# Substitutions in an antibody Fv designed against a DUF1805 protein

The target is a DUF1805 domain-containing protein from a Candidatus Bathyarchaeota archaeon.

Target sequence, possibly a single domain: MFEIDKFHIKGKSFQGVKVTLPDLPPLILIKGDRGFVMCGYLNLEVAEKLEATAAIVSGVNNFDDVLNAKIKSATTKANELGLEPGKVVKEVIENLNY

Starting Fv, numbered sequentially along each chain: VH: EVKLVESGGGLVKLGGSLKLSCAASGFTISDYSMSWVRQTPEKRLELVAAIFRIGGRTYYPDTVKGLFTISRDNAKNTLYLQMSRLKSEDTALYYCTRDAKPKSARRAIEYWGQGTSVTVSS VL: DIVLTQSTSSLSASLGDRVTITCRASQDIIKYLSWYQQRPDGTVKLLIYYASKLQSGVPSRFSGSGSGTDYSLTITNLEQEDIATYFCQQGITYSRITFGGGTKLEIK

All structures, and all judgments of whether binding rises, falls or holds, are computed rather than measured.

## Heavy-chain P102I

The P102I mutant is predicted to bind far worse than the starting design. Heavy-chain Pro102, in CDR-H3, rests against the target helix bearing Thr76, Lys77 and Glu80. With isoleucine, the antibody cannot be placed reliably. Proline's compact ring may both fit this surface and restrain the loop.

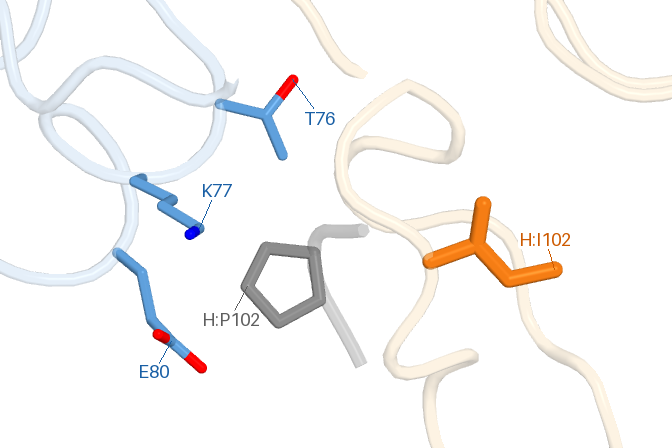
Heavy-chain P102I, laid onto the earlier pose near target Thr76, Lys77 and Glu80, with the old side chain gray, the new one orange and target residues blue. Only one of the repeated predictions is pictured each time, with dashes for its possible hydrogen bonds; some don't hold up in repeat predictions, and the text doesn't count them.

## Heavy-chain K103G

With K103G introduced, predicted affinity falls sharply. Heavy-chain Lys103 only grazes target Glu51, and the mutant has no dependable binding geometry. So slight a contact does not explain the loss, although glycine may loosen CDR-H3 and removes a positive charge near an acidic surface.

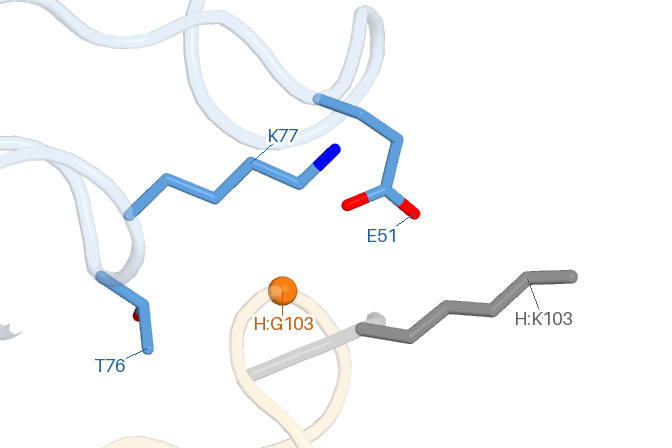
Heavy-chain K103G, laid onto the earlier pose near target Glu51, Thr76 and Lys77.

## Heavy-chain R57L/R107Y

The computed effect of R57L/R107Y is strongly unfavorable. Heavy-chain Arg57, in CDR-H2, originally hydrogen-bonds to the backbone of target Glu80. Heavy-chain Arg107, in CDR-H3, forms a salt bridge with target Glu48 and hydrogen-bonds to Thr76 and the Ala74 backbone. The mutant's placement is uncertain. Neither replacement offers arginine's charge or multiple hydrogen-bond donors, but their effects cannot be separated.

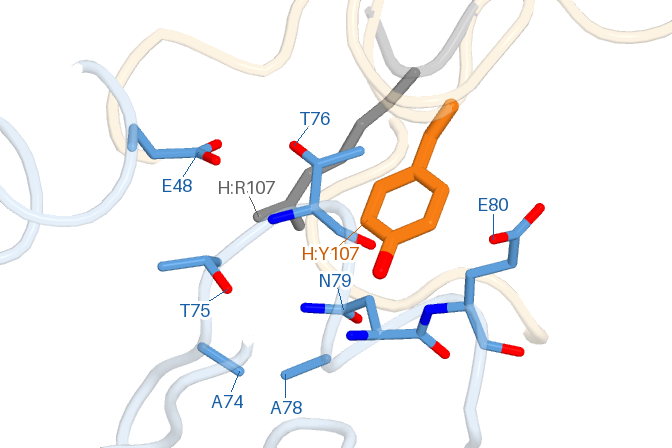
Heavy-chain R107Y, laid onto the earlier pose near target Glu48, Ala74, Thr76 and Glu80.

## Heavy-chain P102V

P102V severely undermines the modelled interaction. The fit of heavy-chain Pro102 against target Thr76, Lys77 and Glu80 again gives way to an unresolved binding mode. Valine is close to proline in size, which suggests that the ring matters more than hydrophobic volume.

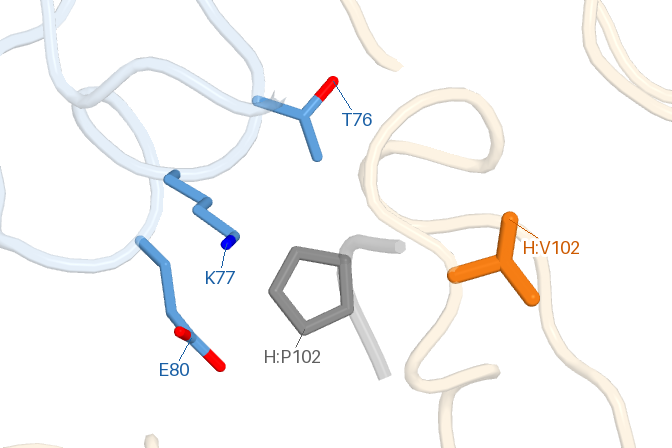
Heavy-chain P102V, laid onto the earlier pose near target Thr76, Lys77 and Glu80.

## Light-chain Y32F

The predicted outcome for Y32F, against the best design so far, is a large loss. Light-chain Tyr32, in CDR-L1, lies against Leu44 and Glu48 on another target helix and hydrogen-bonds to Glu48. The mutant yields no trustworthy complex. Because phenylalanine lacks only the hydroxyl, that hydrogen bond is probably important.

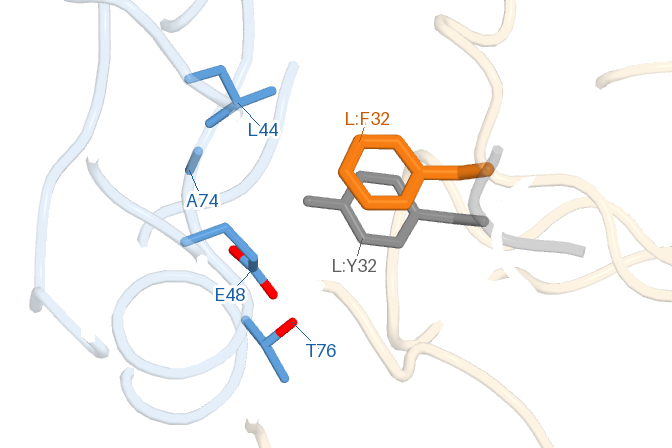
Light-chain Y32F near target Leu44, Glu48, Ala74 and Thr76.

## Heavy-chain I54V

I54V leaves predicted binding essentially as it was. Heavy-chain Ile54, in CDR-H2, contacts target Glu80 and Leu81. The shorter valine keeps only Leu81, while heavy-chain Ala105 settles against target Glu48. The hydrophobic contact with Leu81 may be sufficient here. The substitution is not retained.

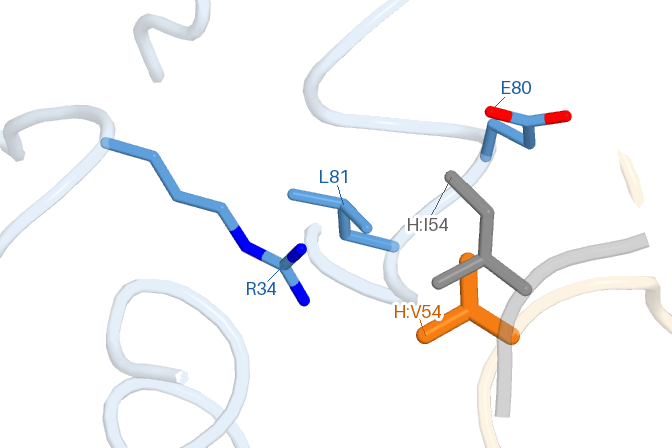
Heavy-chain I54V near target Arg34, Glu80 and Leu81.

## Heavy-chain A105L/light-chain S95P

The A105L/S95P mutant is expected to bind much more weakly. Heavy-chain Ala105 initially brushes target Glu48 and Thr76, and light-chain Ser95, in CDR-L3, hydrogen-bonds to target Glu84. The new contacts cannot be assigned reliably. Leucine may crowd the interface and proline cannot donate a hydrogen bond, so either could be responsible.

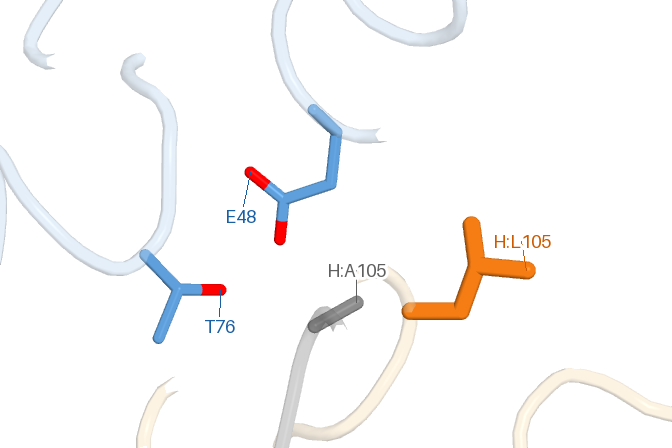
Heavy-chain A105L near target Glu48 and Thr76.

## Heavy-chain R107Y/light-chain S95T

With R107Y/S95T, computed affinity drops steeply, and no credible docking arrangement emerges. Threonine keeps a hydroxyl that could reach target Glu84, whereas tyrosine is unlikely to reproduce the bonds of heavy-chain Arg107 to target Glu48, Ala74 and Thr76. Both mutants containing R107Y fare badly, which implicates it without isolating it.

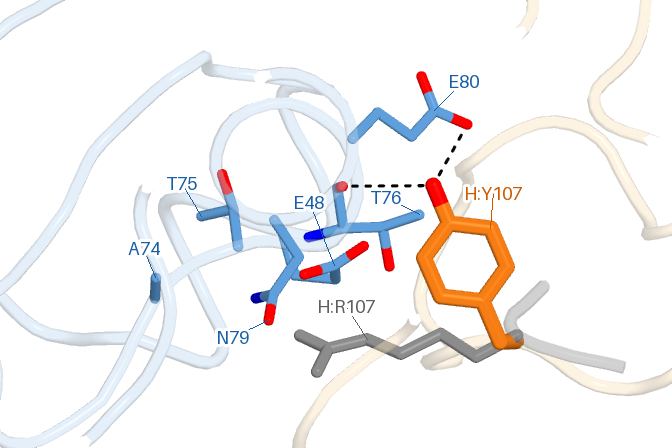
Heavy-chain R107Y near target Glu48, Ala74, Thr76 and Glu80.

## Light-chain T93L/Y94M

The predicted effect of T93L/Y94M is favorable. In CDR-L3, light-chain Thr93 contacts target Glu84, whereas Leu93 meets the neighboring Pro85. Light-chain Met94 keeps tyrosine's contacts with target Thr76 and Asn79 but releases Glu80, and heavy-chain Arg107 also reaches Asn79. Leucine plausibly suits the nonpolar proline ring, though neither substitution is tested alone. This pair becomes the best design so far.

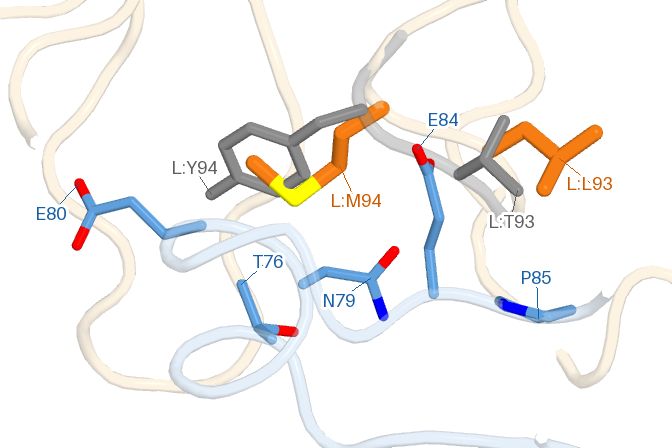
Light-chain T93L/Y94M near target Thr76, Asn79, Glu80, Glu84 and Pro85.

## Heavy-chain K103G/light-chain M94Y

K103G/M94Y weakens the modelled interaction relative to the T93L/Y94M design. Light-chain Tyr94 regains target Glu80, and heavy-chain Gly103 remains peripheral, near target Glu48 and Glu51. Heavy-chain Ser104 loses its backbone hydrogen bond to target Glu51, heavy-chain Arg107 leaves target Asn79, and light-chain Ile30 leaves target Leu44. Since K103G is unfavorable alone, this mutant cannot show that methionine outperforms tyrosine.

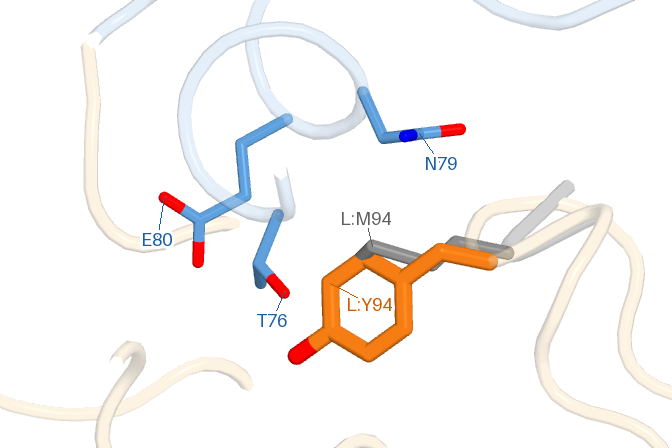
Light-chain M94Y near target Thr76, Asn79 and Glu80.

## Heavy-chain P102I/K103G

Compared with the best design so far, P102I/K103G is a large predicted loss. Heavy-chain Ile102 keeps target Glu80 but loses Thr76 and Lys77, while Gly103, like lysine, only skims target Glu51. Light-chain Met94 gains target Glu80, but the heavy-chain contacts from Ser104 to target Glu51 and from Arg107 to target Asn79 disappear. The pattern is consistent with CDR-H3 losing its fitted shape.

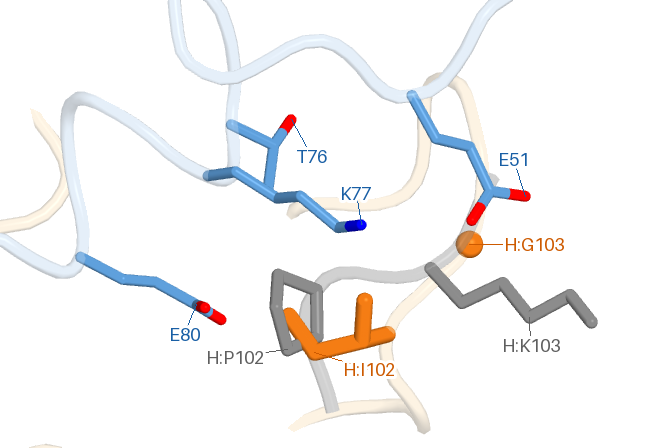
Heavy-chain P102I/K103G near target Glu51, Thr76, Lys77 and Glu80.

## Heavy-chain I54G/A105S

I54G/A105S reduces predicted binding. Heavy-chain Gly54 gives up target Glu80 and Leu81, and Ser105 only brushes target Glu48, against which alanine now sits in the best design so far. Heavy-chain Arg53 presses closer to target Glu80, but Ser104 and Arg107 on that chain again lose target Glu51 and Asn79, respectively. Given the tolerance for valine, position 54 may need some hydrophobic bulk, although A105S could also contribute.

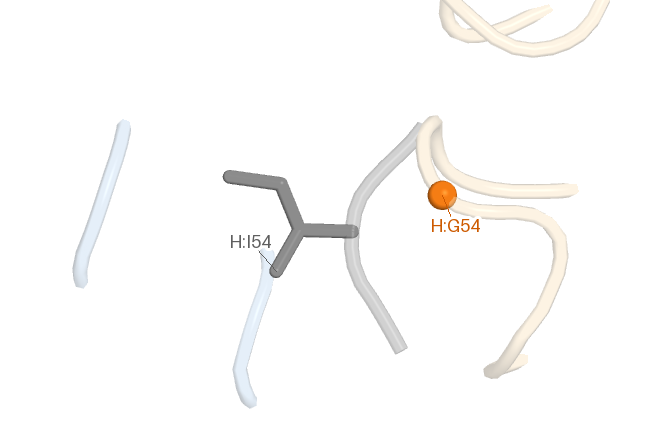
Heavy-chain I54G, with the earlier binder laid onto the new pose and no target residue close enough to draw.

## Light-chain I92F

The I92F mutant is predicted to bind better. Light-chain Ile92, in CDR-L3, makes only glancing contact with target Asn79 and Pro85, whereas phenylalanine lies against Pro85. Aromatic rings pair well with proline, which may explain the gain.

Heavy-chain Arg53 and light-chain Met94 also gain packing against target Glu80. Heavy-chain Arg57 exchanges its contact with target Leu81 for a salt bridge to Glu84, and heavy-chain Arg107 leaves target Asn79. I92F is carried forward with T93L/Y94M.

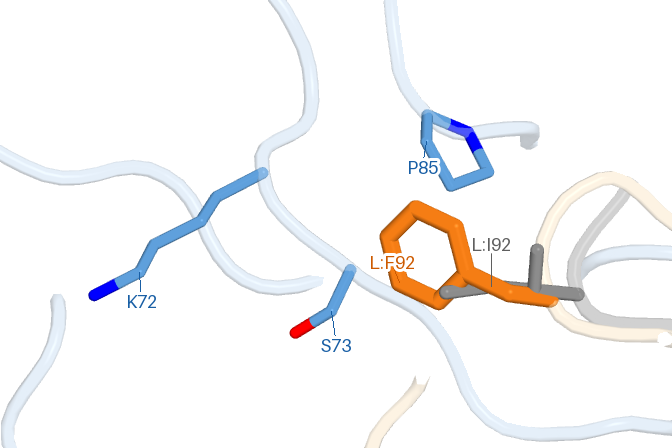
Light-chain I92F near target Lys72, Ser73 and Pro85.

## Heavy-chain R57S/light-chain K31H

With R57S/K31H introduced, predicted affinity falls. Heavy-chain Arg57 bonds to target Glu84 and the Glu80 backbone, and light-chain Lys31, in CDR-L1, forms a salt bridge with target Glu45. Neither replacement maintains a contact. Both are shorter and largely uncharged, so lost reach and charge pairing probably underlie the combined effect.

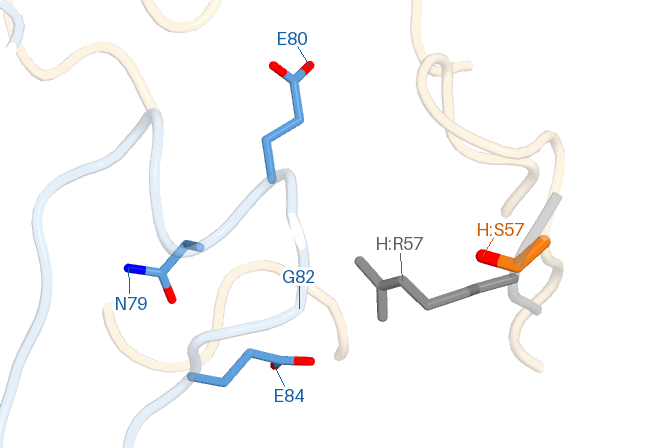
Heavy-chain R57S near target Asn79, Glu80, Gly82 and Glu84.

## Heavy-chain D99N/light-chain L93V

The computed effect of D99N/L93V is favorable. Light-chain Val93 keeps leucine's contact with target Pro85 and adds Glu84. Light-chain Met94 gains a backbone hydrogen bond to target Asn79, and heavy-chain Ala105 closes on target Glu48, although heavy-chain Arg57 loses its salt bridge to target Glu84.

Heavy-chain position 99, in CDR-H3, makes no lasting target contact as either residue. Removing its negative charge might ease the approach to an acidic surface, but its contribution is not isolated. Both substitutions are retained.

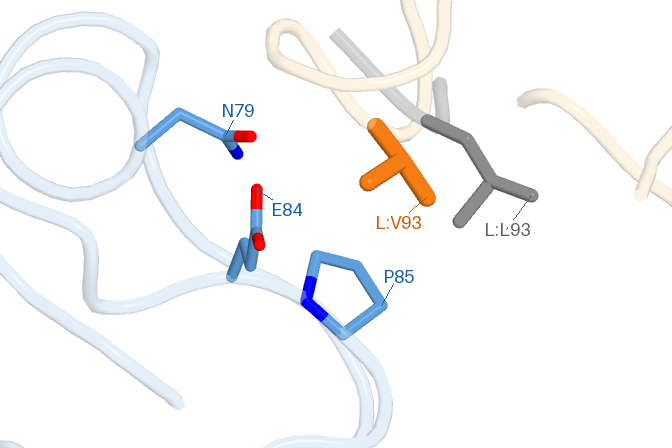
Light-chain L93V near target Asn79, Glu84 and Pro85.

## Final design

The best design overall carries heavy-chain D99N and light-chain I92F/T93V/Y94M. It is predicted to bind far better than the starting Fv, with moderate confidence in the modelled interface.

Final sequence: VH: EVKLVESGGGLVKLGGSLKLSCAASGFTISDYSMSWVRQTPEKRLELVAAIFRIGGRTYYPDTVKGLFTISRDNAKNTLYLQMSRLKSEDTALYYCTRNAKPKSARRAIEYWGQGTSVTVSS VL: DIVLTQSTSSLSASLGDRVTITCRASQDIIKYLSWYQQRPDGTVKLLIYYASKLQSGVPSRFSGSGSGTDYSLTITNLEQEDIATYFCQQGFVMSRITFGGGTKLEIK

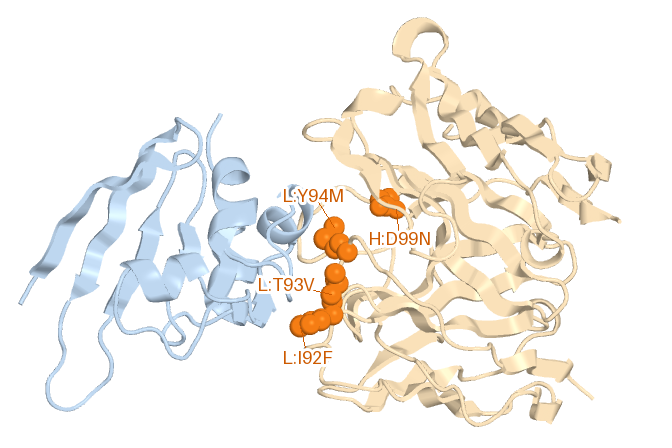
The final complex, with the target pale blue, the binder pale orange and side chains that differ from the start as orange spheres.

## What the predictions favor against this target

The predictions favor nonpolar side chains around target Pro85, with phenylalanine at light-chain 92 and valine at 93. Beside them, light-chain Met94 covers target Thr76 and Asn79. The same target helix is best met by proline at heavy-chain 102 and an aliphatic residue at heavy-chain 54, against Leu81.

The target's glutamates favor positive charges and hydrogen-bond donors. Light-chain Lys31, Tyr32 and Ser95 engage target Glu45, Glu48 and Glu84, respectively. Heavy-chain Arg53 and the Ser104 backbone engage target Glu80 and Glu51. Heavy-chain Arg57 and Arg107 end without salt bridges but still hydrogen-bond to the target backbone, at Glu80 and Leu81 for Arg57 and at Ala74 for Arg107.

The clearest changes to avoid are branched replacements for heavy-chain Pro102, glycine at heavy-chain 103 and removal of the light-chain Tyr32 hydroxyl. Paired substitutions also argue, less directly, against replacing heavy-chain Arg57, Ala105 or Arg107, or light-chain Lys31 or Ser95, and against glycine at heavy-chain 54.